# A nanobody against an equine immunoglobulin V-set domain protein

The target is an immunoglobulin V-set domain-containing protein from Equus, with the sequence: MQSLSAPAHRGYVPWKGLLLISRSLPSGPNAAEGQNVILVVQNLPRNLLGYNWFKGDRPSPKTEIAHYDIDRKTLIPGLAFTGRETICPYGSLLLANVTMEYAGNYTVFVIKRRLQYEVAIAQLHVHKPVPKPSTGIVKRRKHSRYIT

The starting nanobody is: EVQLVESGGGLVEAGGSLRLSCVASGLISSIYVLAWFRQVPGQEREFVSHIRLRDGSTYYADSVKGRFTISRDNAKNAMYLQMNELKPDDTAVYYCAALRRDTLLPQFPDLYDFWGQGTQVTVSS

Computed backbone of the complex, before any changes:
């Protein structure tokens, strides 16, 4: 009974299917510095207790951004909270006006009953905005090379 | 700035009982959650039970539910773990832990702010 049948893996085994996708706002696949970014949570399980977001790939006191308690409708900031983060309905994380410091891994724990959870990690890439080209690029010089 | 001291461990035969104590001192008004963890050498610390100090609500790991009871004495700043129907698999070092904020992940020892030194519980067959 307490040998291999014990539920030691309950609550600690990541559930397959939870998915985390980064998207810049208003559009585009990559985030430029100064844009808003949403880390979209998909494939949520049912009967959730809350969401817990961390910067990085493991939970620690220093990397907790925030958690949201669904029943109490309460957000609790963690030590890594900067004021630019929002936990949206259904658990997605909105990052406002990101800087290069916001690049890296983000981890969400979706909290279920009986100490169970699902976890997903996504990497956010942030780059400097592309400068407007000067006169050199507008001559279509690259298009001329294409014609060969 | 919070100190936790466990006591009450010892040797007991299977089927017996022990009561562990954890006395908190220092800046104890900052504590939201008190918990018990246990550890077998070479393994990760395992969550046993916790109590929220604001409302007294309790929770137990499945492996101890129905056998262990967590409680507290506010006047003595103490938490207790009554352990009944002890089994050899309950043999471990038991730790008291404290957290200065609420959490949705009470089973994760890395999130706790303060730890006691531990007390050995040995259950003979």
């Amino acid at each position: 009974m307490q040998s291999l049948s014990a539920p030691a893996h309950r609550g600690y085994v990541p559930w397959k299917g939870l998915l985390l996708i980064s998207r810049s706002l208003p559009s585009g696949p990559n985030a430029a510095e100064g844009q808003n970014v949403i880390l979209v949570v998909q494939n949520l399980p049912r009967n959730l207790l809350g969401y817990n977001w961390f910067k990085g790939d493991r939970p620690s006191p220093k990397t907790e951004i925030a958690h949201y308690d669904i029943d109490r409708k309460t957000l609790i900031p963690g030590l890594a909270f900067t004021g630019r983060e929002t936990i949206c309905p259904y658990g997605s994380l909105l990052l406002a006006n990101v800087t290069m410091e916001y690049a890296g891994n983000y981890t969400v724990f979706v909290i279920k009953r009986r100490l169970q959870y699902e976890v997903a990690i996504a990497q956010l890439h942030v780059h400097k905005p592309v400068p407007k080209p000067s006169t050199g690029i507008v001559k279509r010089r690259k298009h001329s090379r294409y014609i060969t | 700035e919070v100190q936790l001291v466990e006591s009450g461990g010892g040797l007991v035969e299977a089927g017996g009982s022990l009561r562990l104590s954890c006395v908190a001192s220092g800046l104890i008004s900052s504590i939201y959650v008190l918990a018990w963890f246990r550890q077998v050498p070479g393994q990760e610390r395992e969550f046993v039970s916790h109590i929220r100090l604001r409302d007294g609500s309790t929770y137990y790991a499945d492996s101890v539910k129905g056998r262990f009871t967590i409680s507290r004495d506010n006047a003595k700043n103490a938490m207790y773990l009554q352990m009944n129907e002890l089994k050899p698999d309950d043999t471990a070092v038991y730790y008291c832990a404290a957290l200065r904020r609420d959490t949705l992940l009470p089973q994760f020892p890395d999130l706790y702010d303060f730890w006691g030194q531990g007390t050995q519980v040995t259950v003979s067959s």

The site is a stretch of target strands carrying Phe54, His67, Phe109, Ile111 and Tyr117, bordered by Pro59, Pro61, Leu115 and the charged Arg58, Glu64, Arg72 and Arg114. The nanobody meets it mainly through CDR3, with CDR2 and the framework alongside. Numbering runs sequentially along each chain rather than following an antibody scheme.

All structures are computed, as is every judgment of whether a change improves, impairs or maintains binding. Each variant is built on and compared with the working design, the best one so far.

## 1. Position 108

The variant has leucine in place of Phe108, a CDR3 residue that rests against target Pro59, Phe109 and Tyr117. It ranks better and becomes the working design.

Leucine gives up Pro59 but keeps both aromatic partners. Nanobody Leu105 and Gln107 now also reach target Tyr117, while Leu105 leaves target Phe54 and nanobody Arg52 is no longer close to target Arg72. The smaller side chain may let the loop settle more closely around Tyr117.

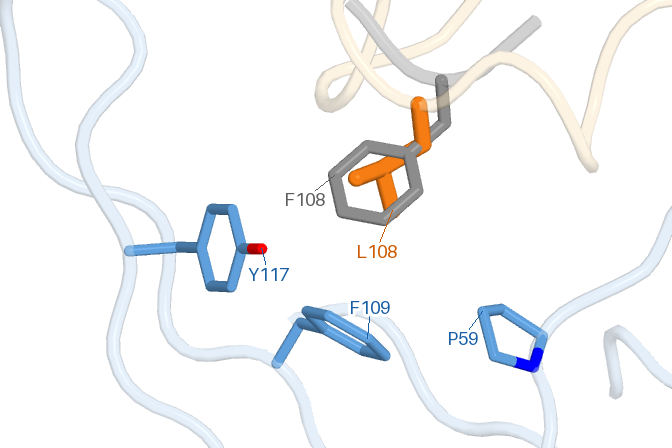
Leucine in place of Phe108 near target Pro59, Phe109 and Tyr117, with the old side chain gray, the new one orange and target residues blue. Each close-up shows one of several predicted models, with close polar atoms joined by dashes; the discussion ignores those that don't recur across predictions.

## 2. Positions 103, 105, 106 and 108

CDR3 takes isoleucine in place of Thr103, phenylalanine in place of Leu105, leucine in place of Pro106 and arginine in place of Leu108. Thr103 and Pro106 only graze target His67 and Leu115, respectively. Both leucines contact target Phe109 and Tyr117, and Leu105 also meets Asn52 and Ile111.

The variant ranks far lower, with no reliable binding position. Added bulk, a charge on a nonpolar surface or the loss of proline's stiffness could each contribute.

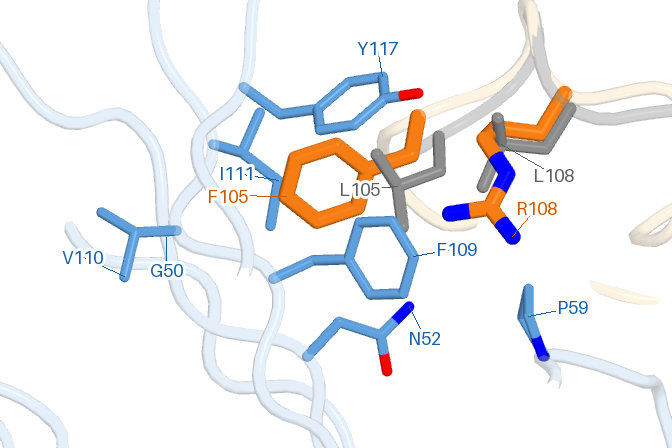
Phenylalanine in place of Leu105 and arginine in place of Leu108, overlaid on the earlier design's pose near target Asn52, Phe109, Ile111 and Tyr117.

## 3. Position 105

The only change is phenylalanine in place of Leu105, which nestles among target Asn52, Phe109, Ile111 and Tyr117. This is predicted to weaken binding severely, and the complex cannot be modelled with confidence.

This change alone is thus enough for a loss like the previous variant's. Both residues are hydrophobic, so shape is the likely issue: a rigid ring may not fit where a branched chain does.

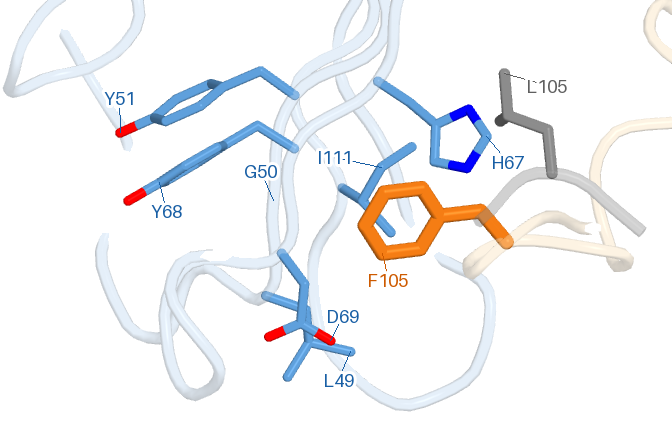
Phenylalanine in place of Leu105, shown with target Gly50, Tyr51, His67, Asp69 and Ile111.

## 4. Position 107

This variant has glutamate in place of Gln107, a CDR3 residue that lies against target Leu115 and Tyr117 and hydrogen-bonds to the Leu115 backbone. The change is expected to hurt, so glutamine stays.

Glutamate keeps the packing but loses the hydrogen bond. Glutamine's amide can donate to a backbone carbonyl, whereas a carboxylate cannot, which probably explains the difference between side chains of such similar shape.

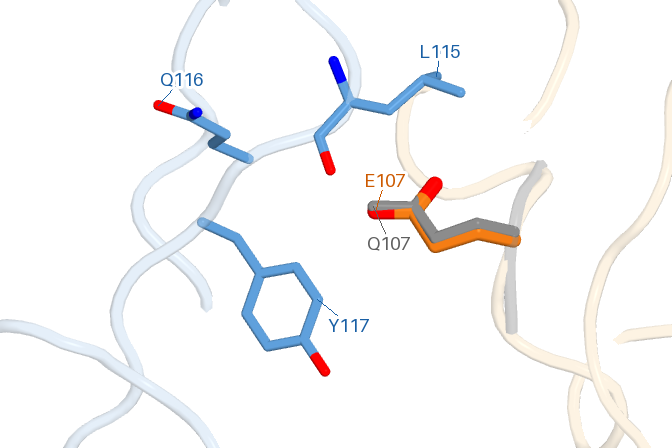
Glutamate in place of Gln107, beside target Leu115, Gln116 and Tyr117.

## 5. Position 59

CDR2 receives serine in place of Tyr59, whose side chain leans on target Arg114 and Leu115. The variant ranks higher and becomes the working design.

Serine touches only Leu115, and nanobody Asp55 gains a salt bridge with target Arg72. Removing the ring may let CDR2 sit in a position that favors this pairing.

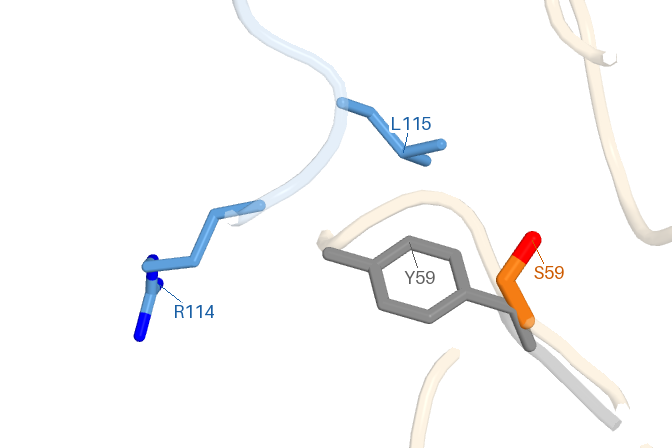
Serine in place of Tyr59, beside target Arg114 and Leu115.

## 6. Positions 54, 105, 110 and 111

The changes are leucine in place of Arg54, methionine in place of Leu105, glutamate in place of Asp110 and histidine in place of Leu111. In CDR2, Arg54 sits near the similarly charged target Arg72. In CDR3, Leu105 occupies its niche by target Phe109 and Ile111, Asp110 pairs with target Arg58, and Leu111 covers target Phe54, Pro59 and Ser60.

The set is predicted to be very harmful and yields no dependable pose. Disturbing both packed leucines is a plausible cause, though no change is isolated.

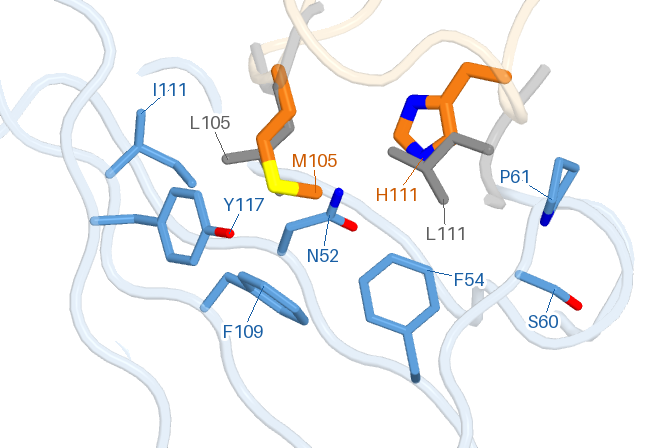
Methionine in place of Leu105 and histidine in place of Leu111, among target Asn52, Phe54, Pro61, Phe109, Ile111 and Tyr117.

## 7. Positions 101, 104, 105 and 111

CDR3 takes valine in place of Arg101, alanine in place of Leu104, lysine in place of Leu105 and valine in place of Leu111. Arg101 forms a salt bridge with target Glu64, and Leu104 contacts target Gly50, His67, Asp69 and Ile111. Leu105 and Leu111 sit over target Phe109 and Phe54, respectively.

The variant ranks far worse, and its placement is uncertain. It removes an ion pair, shrinks two hydrophobic side chains and puts a charge in a largely nonpolar niche. Any of these could be responsible.

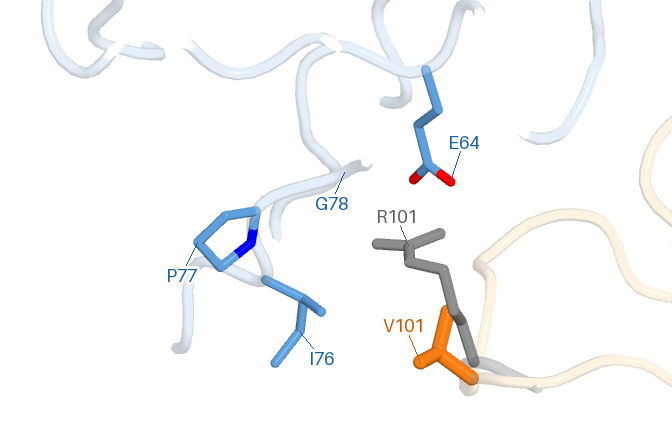
Valine in place of Arg101, overlaid on the earlier design's pose near target Glu64 and Ile76.

## 8. Positions 100, 102, 110 and 113

This CDR3 variant has leucine in place of Arg100, serine in place of Asp102, glutamate in place of Asp110 and glutamate in place of Asp113. Arg100 has no consistent target partner, and Asp110 forms a salt bridge with target Arg58. Asp102 only brushes target His67 and Arg72, as Asp113 does target Pro61.

Together the changes are predicted to strengthen binding, and all four enter the working design.

Ser102 hydrogen-bonds to His67, and the longer Glu113 lies against Pro61. Glu110 loses the salt bridge and skims target Pro59, Ser60 and Pro61, while Leu100 has no steady contact. The new interactions may account for the gain, but the credit belongs to the set.

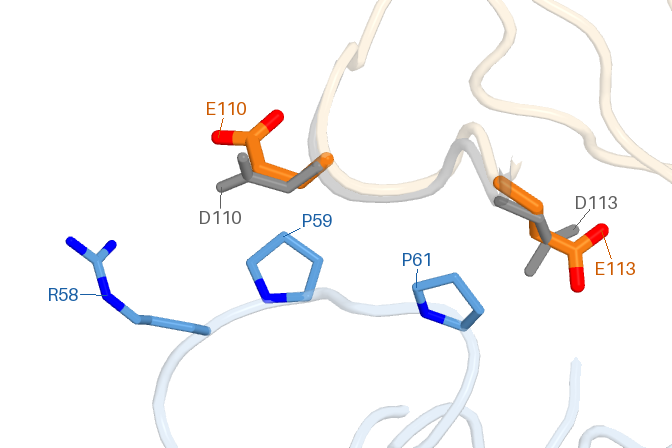
Glutamate in place of both Asp110 and Asp113, near target Arg58, Pro59 and Pro61.

## 9. Position 104

Here CDR3 has tyrosine in place of Leu104, which fits against target Gly50, His67, Asp69 and Ile111. The variant ranks lower and is set aside.

Tyrosine adds a hydrogen bond to Asp69 but loses Gly50. Nanobody Pro106 gains contact with target Leu115, and nanobody Arg52 and Arg54 move away from target Arg72. These look like gains, so the contacts explain the result poorly; the ring may fit less closely by Gly50.

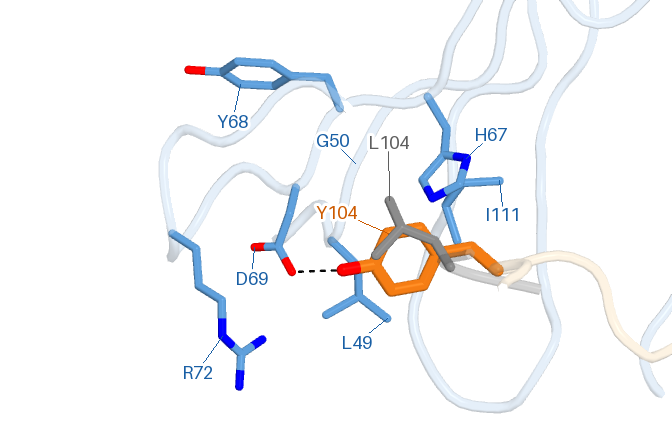
Tyrosine in place of Leu104, among target Gly50, His67, Asp69, Arg72 and Ile111.

## 10. Position 54

The change is methionine in place of Arg54, the CDR2 residue whose positive charge lies near target Arg72. It is predicted to be harmless but no help, so arginine remains.

Methionine finds no lasting target contact. The like charges apparently cost little, perhaps because water screens them.

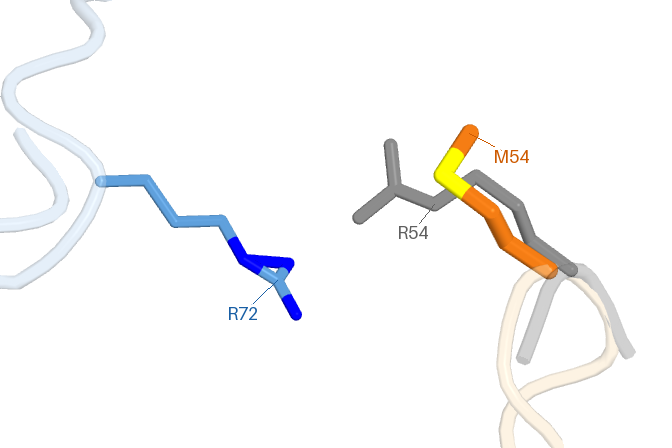
Methionine in place of Arg54, shown with target Arg72.

## 11. Position 108

This variant carries lysine in place of Leu108, which sits against target Phe109 and Tyr117. The prediction is weaker binding, and leucine is retained.

Lysine keeps both contacts and hydrogen-bonds to Tyr117, while nanobody Arg54 leaves the vicinity of target Arg72. The new bond probably does not repay the cost of partly shielding a charge from water beside aromatic rings.

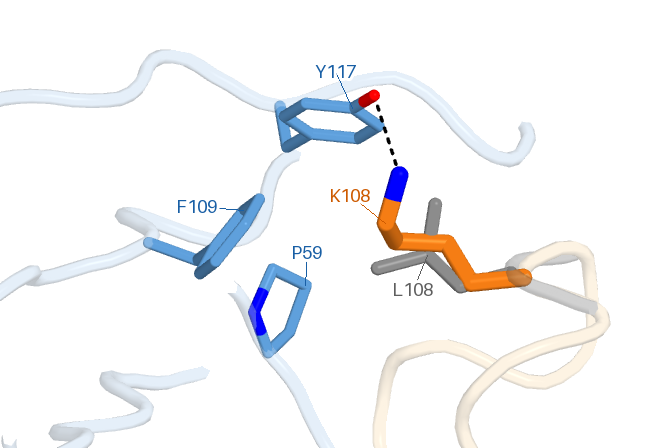
Lysine in place of Leu108, near target Pro59, Phe109 and Tyr117.

## 12. Positions 52, 59, 102 and 103

CDR2 takes tyrosine in place of both Arg52 and Ser59, and CDR3 takes proline in place of Ser102 and serine in place of Thr103. Arg52 is near target Arg72, and Ser59 touches target Leu115. Ser102 hydrogen-bonds to target His67, which Thr103 grazes.

The combination is expected to hurt and is not kept. Tyr52 has no regular partner, Tyr59 contacts Leu115, and Pro102 and Ser103 only brush His67. The lost hydrogen bond and the return of the less favored Tyr59 are both plausible causes.

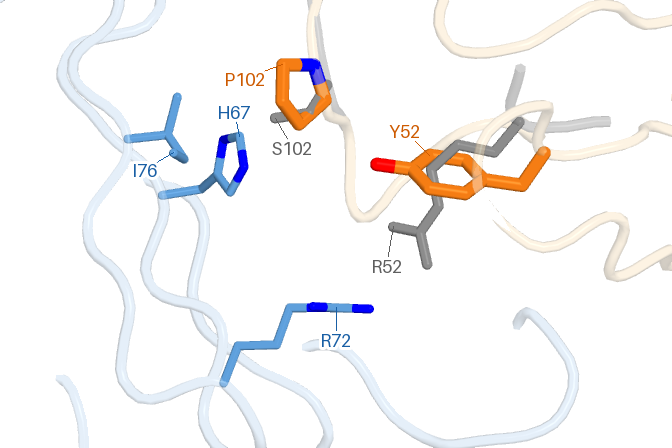
Proline in place of Ser102 and tyrosine in place of Arg52, near target His67, Arg72 and Ile76.

## 13. Position 104

The variant has methionine in place of Leu104, the CDR3 residue against target Gly50, His67, Asp69 and Ile111. It ranks about level with the working design, which keeps leucine.

Methionine preserves those contacts and extends to target Leu49. A flexible nonpolar chain of similar volume seems to fill the space equally well.

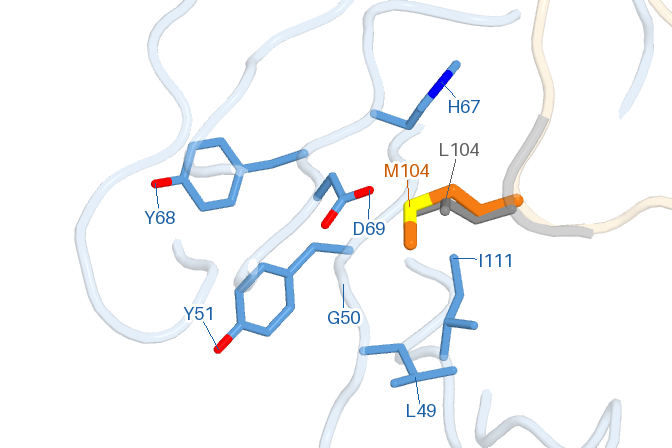
Methionine in place of Leu104, among target Leu49, Gly50, His67, Asp69 and Ile111.

## 14. Position 104

The next change is threonine in place of Leu104, at the same spot by target Gly50, His67, Asp69 and Ile111. It is predicted to be very harmful and is dropped.

Threonine hydrogen-bonds to target Asn52 and keeps His67 and Ile111, but no longer reaches Gly50 or Asp69. Nanobody Ser102 loses its bond to His67, nanobody Leu105 and Glu110 pick up target Phe54 and Pro59, and the CDR2 arginines leave target Arg72. A short polar side chain likely underfills the space and shifts the loop.

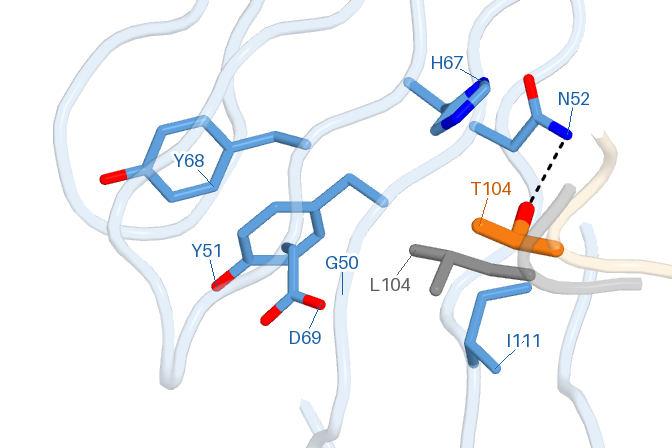
Threonine in place of Leu104, among target Gly50, Asn52, His67, Asp69 and Ile111.

## 15. Position 110

CDR3 has aspartate in place of Glu110, which lightly touches target Pro59, Ser60 and Pro61. The ranking is essentially unchanged, and glutamate stays.

Aspartate restores the salt bridge with target Arg58, yet that pair appears to add little. The result suggests that the gain in variant 8 comes from its other changes.

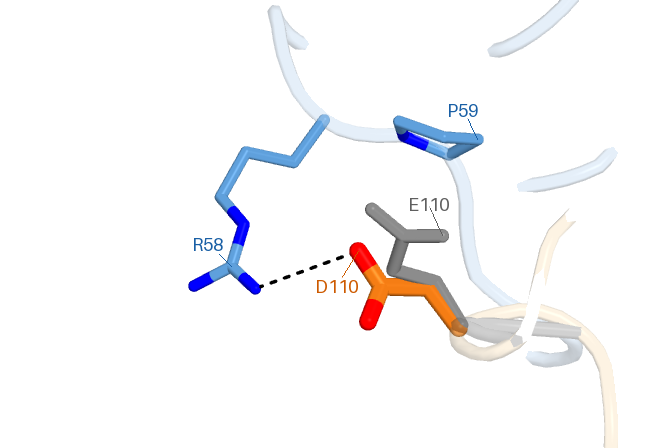
Aspartate in place of Glu110, near target Arg58 and Pro59.

## 16. Positions 54, 59, 102 and 113

The changes are serine in place of Arg54, tyrosine in place of Ser59, aspartate in place of Ser102 and aspartate in place of Glu113. Arg54 neighbors target Arg72, Ser59 touches target Leu115, Ser102 bonds to target His67, and Glu113 rests on target Pro61.

This variant ranks worse and is not adopted. Ser54 has no stable contact, and Tyr59 meets Leu115. Asp102 trades the His67 bond for a salt bridge with Arg72, while Asp113 only skims Pro61. Three changes undo parts of earlier improved variants, which likely explains the loss, though their shares are unknown.

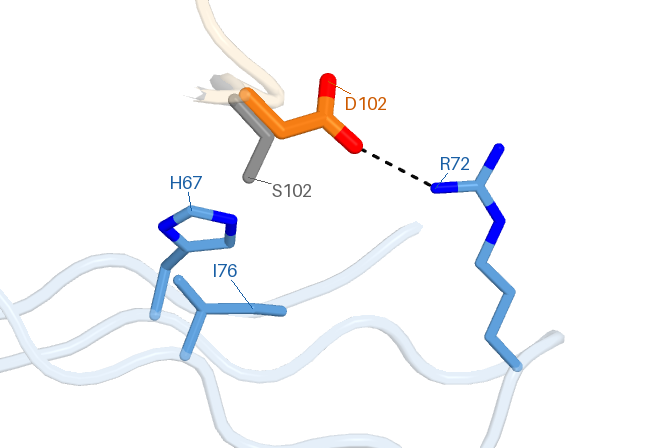
Aspartate in place of Ser102, near target His67, Arg72 and Ile76.

## The resulting design

The best design is variant 8, which ranks far better than the start and has a confidently predicted interface. It carries Ser59, Leu100, Ser102, Leu108, Glu110 and Glu113.

Its sequence is: EVQLVESGGGLVEAGGSLRLSCVASGLISSIYVLAWFRQVPGQEREFVSHIRLRDGSTSYADSVKGRFTISRDNAKNAMYLQMNELKPDDTAVYYCAALLRSTLLPQLPELYEFWGQGTQVTVSS

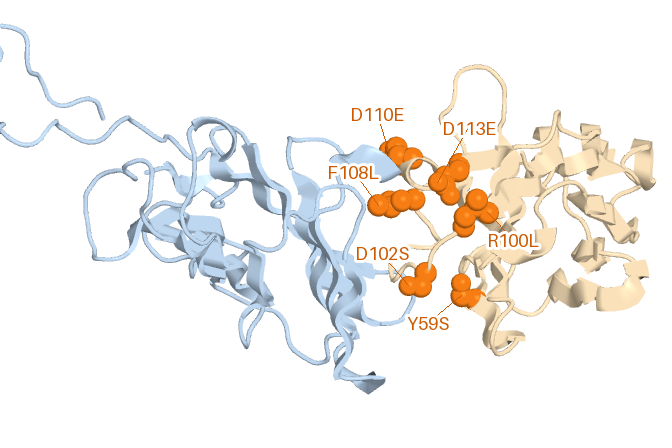
The whole final complex, with the target pale blue, the nanobody pale orange and side chains that differ from the start as orange spheres.

## What this target wants

The predictions favor a CDR3 that lays medium-sized aliphatic side chains across the target's strands. Nanobody position 104 needs leucine or methionine by target Gly50 and His67, while leucine is preferred at 105 and 108 against target Phe109 and Tyr117. Nanobody Leu111 covers target Phe54, although it is never changed alone.

Around this core, the predictions favor Gln107 for its bond to the backbone of target Leu115, and a small serine at 59, which accompanies the salt bridge from nanobody Asp55 to target Arg72. Ser102 against target His67 and Glu113 against target Pro61 are supported only in combination. Position 54 accepts arginine or methionine, and 110 accepts either acid.

The changes to avoid are aromatic rings at 104, 105 and 108, a short polar residue at 104, and charges at 107 or 108. In these models, an extra hydrogen bond or salt bridge is no guarantee of improvement, and a close nonpolar fit appears to matter more.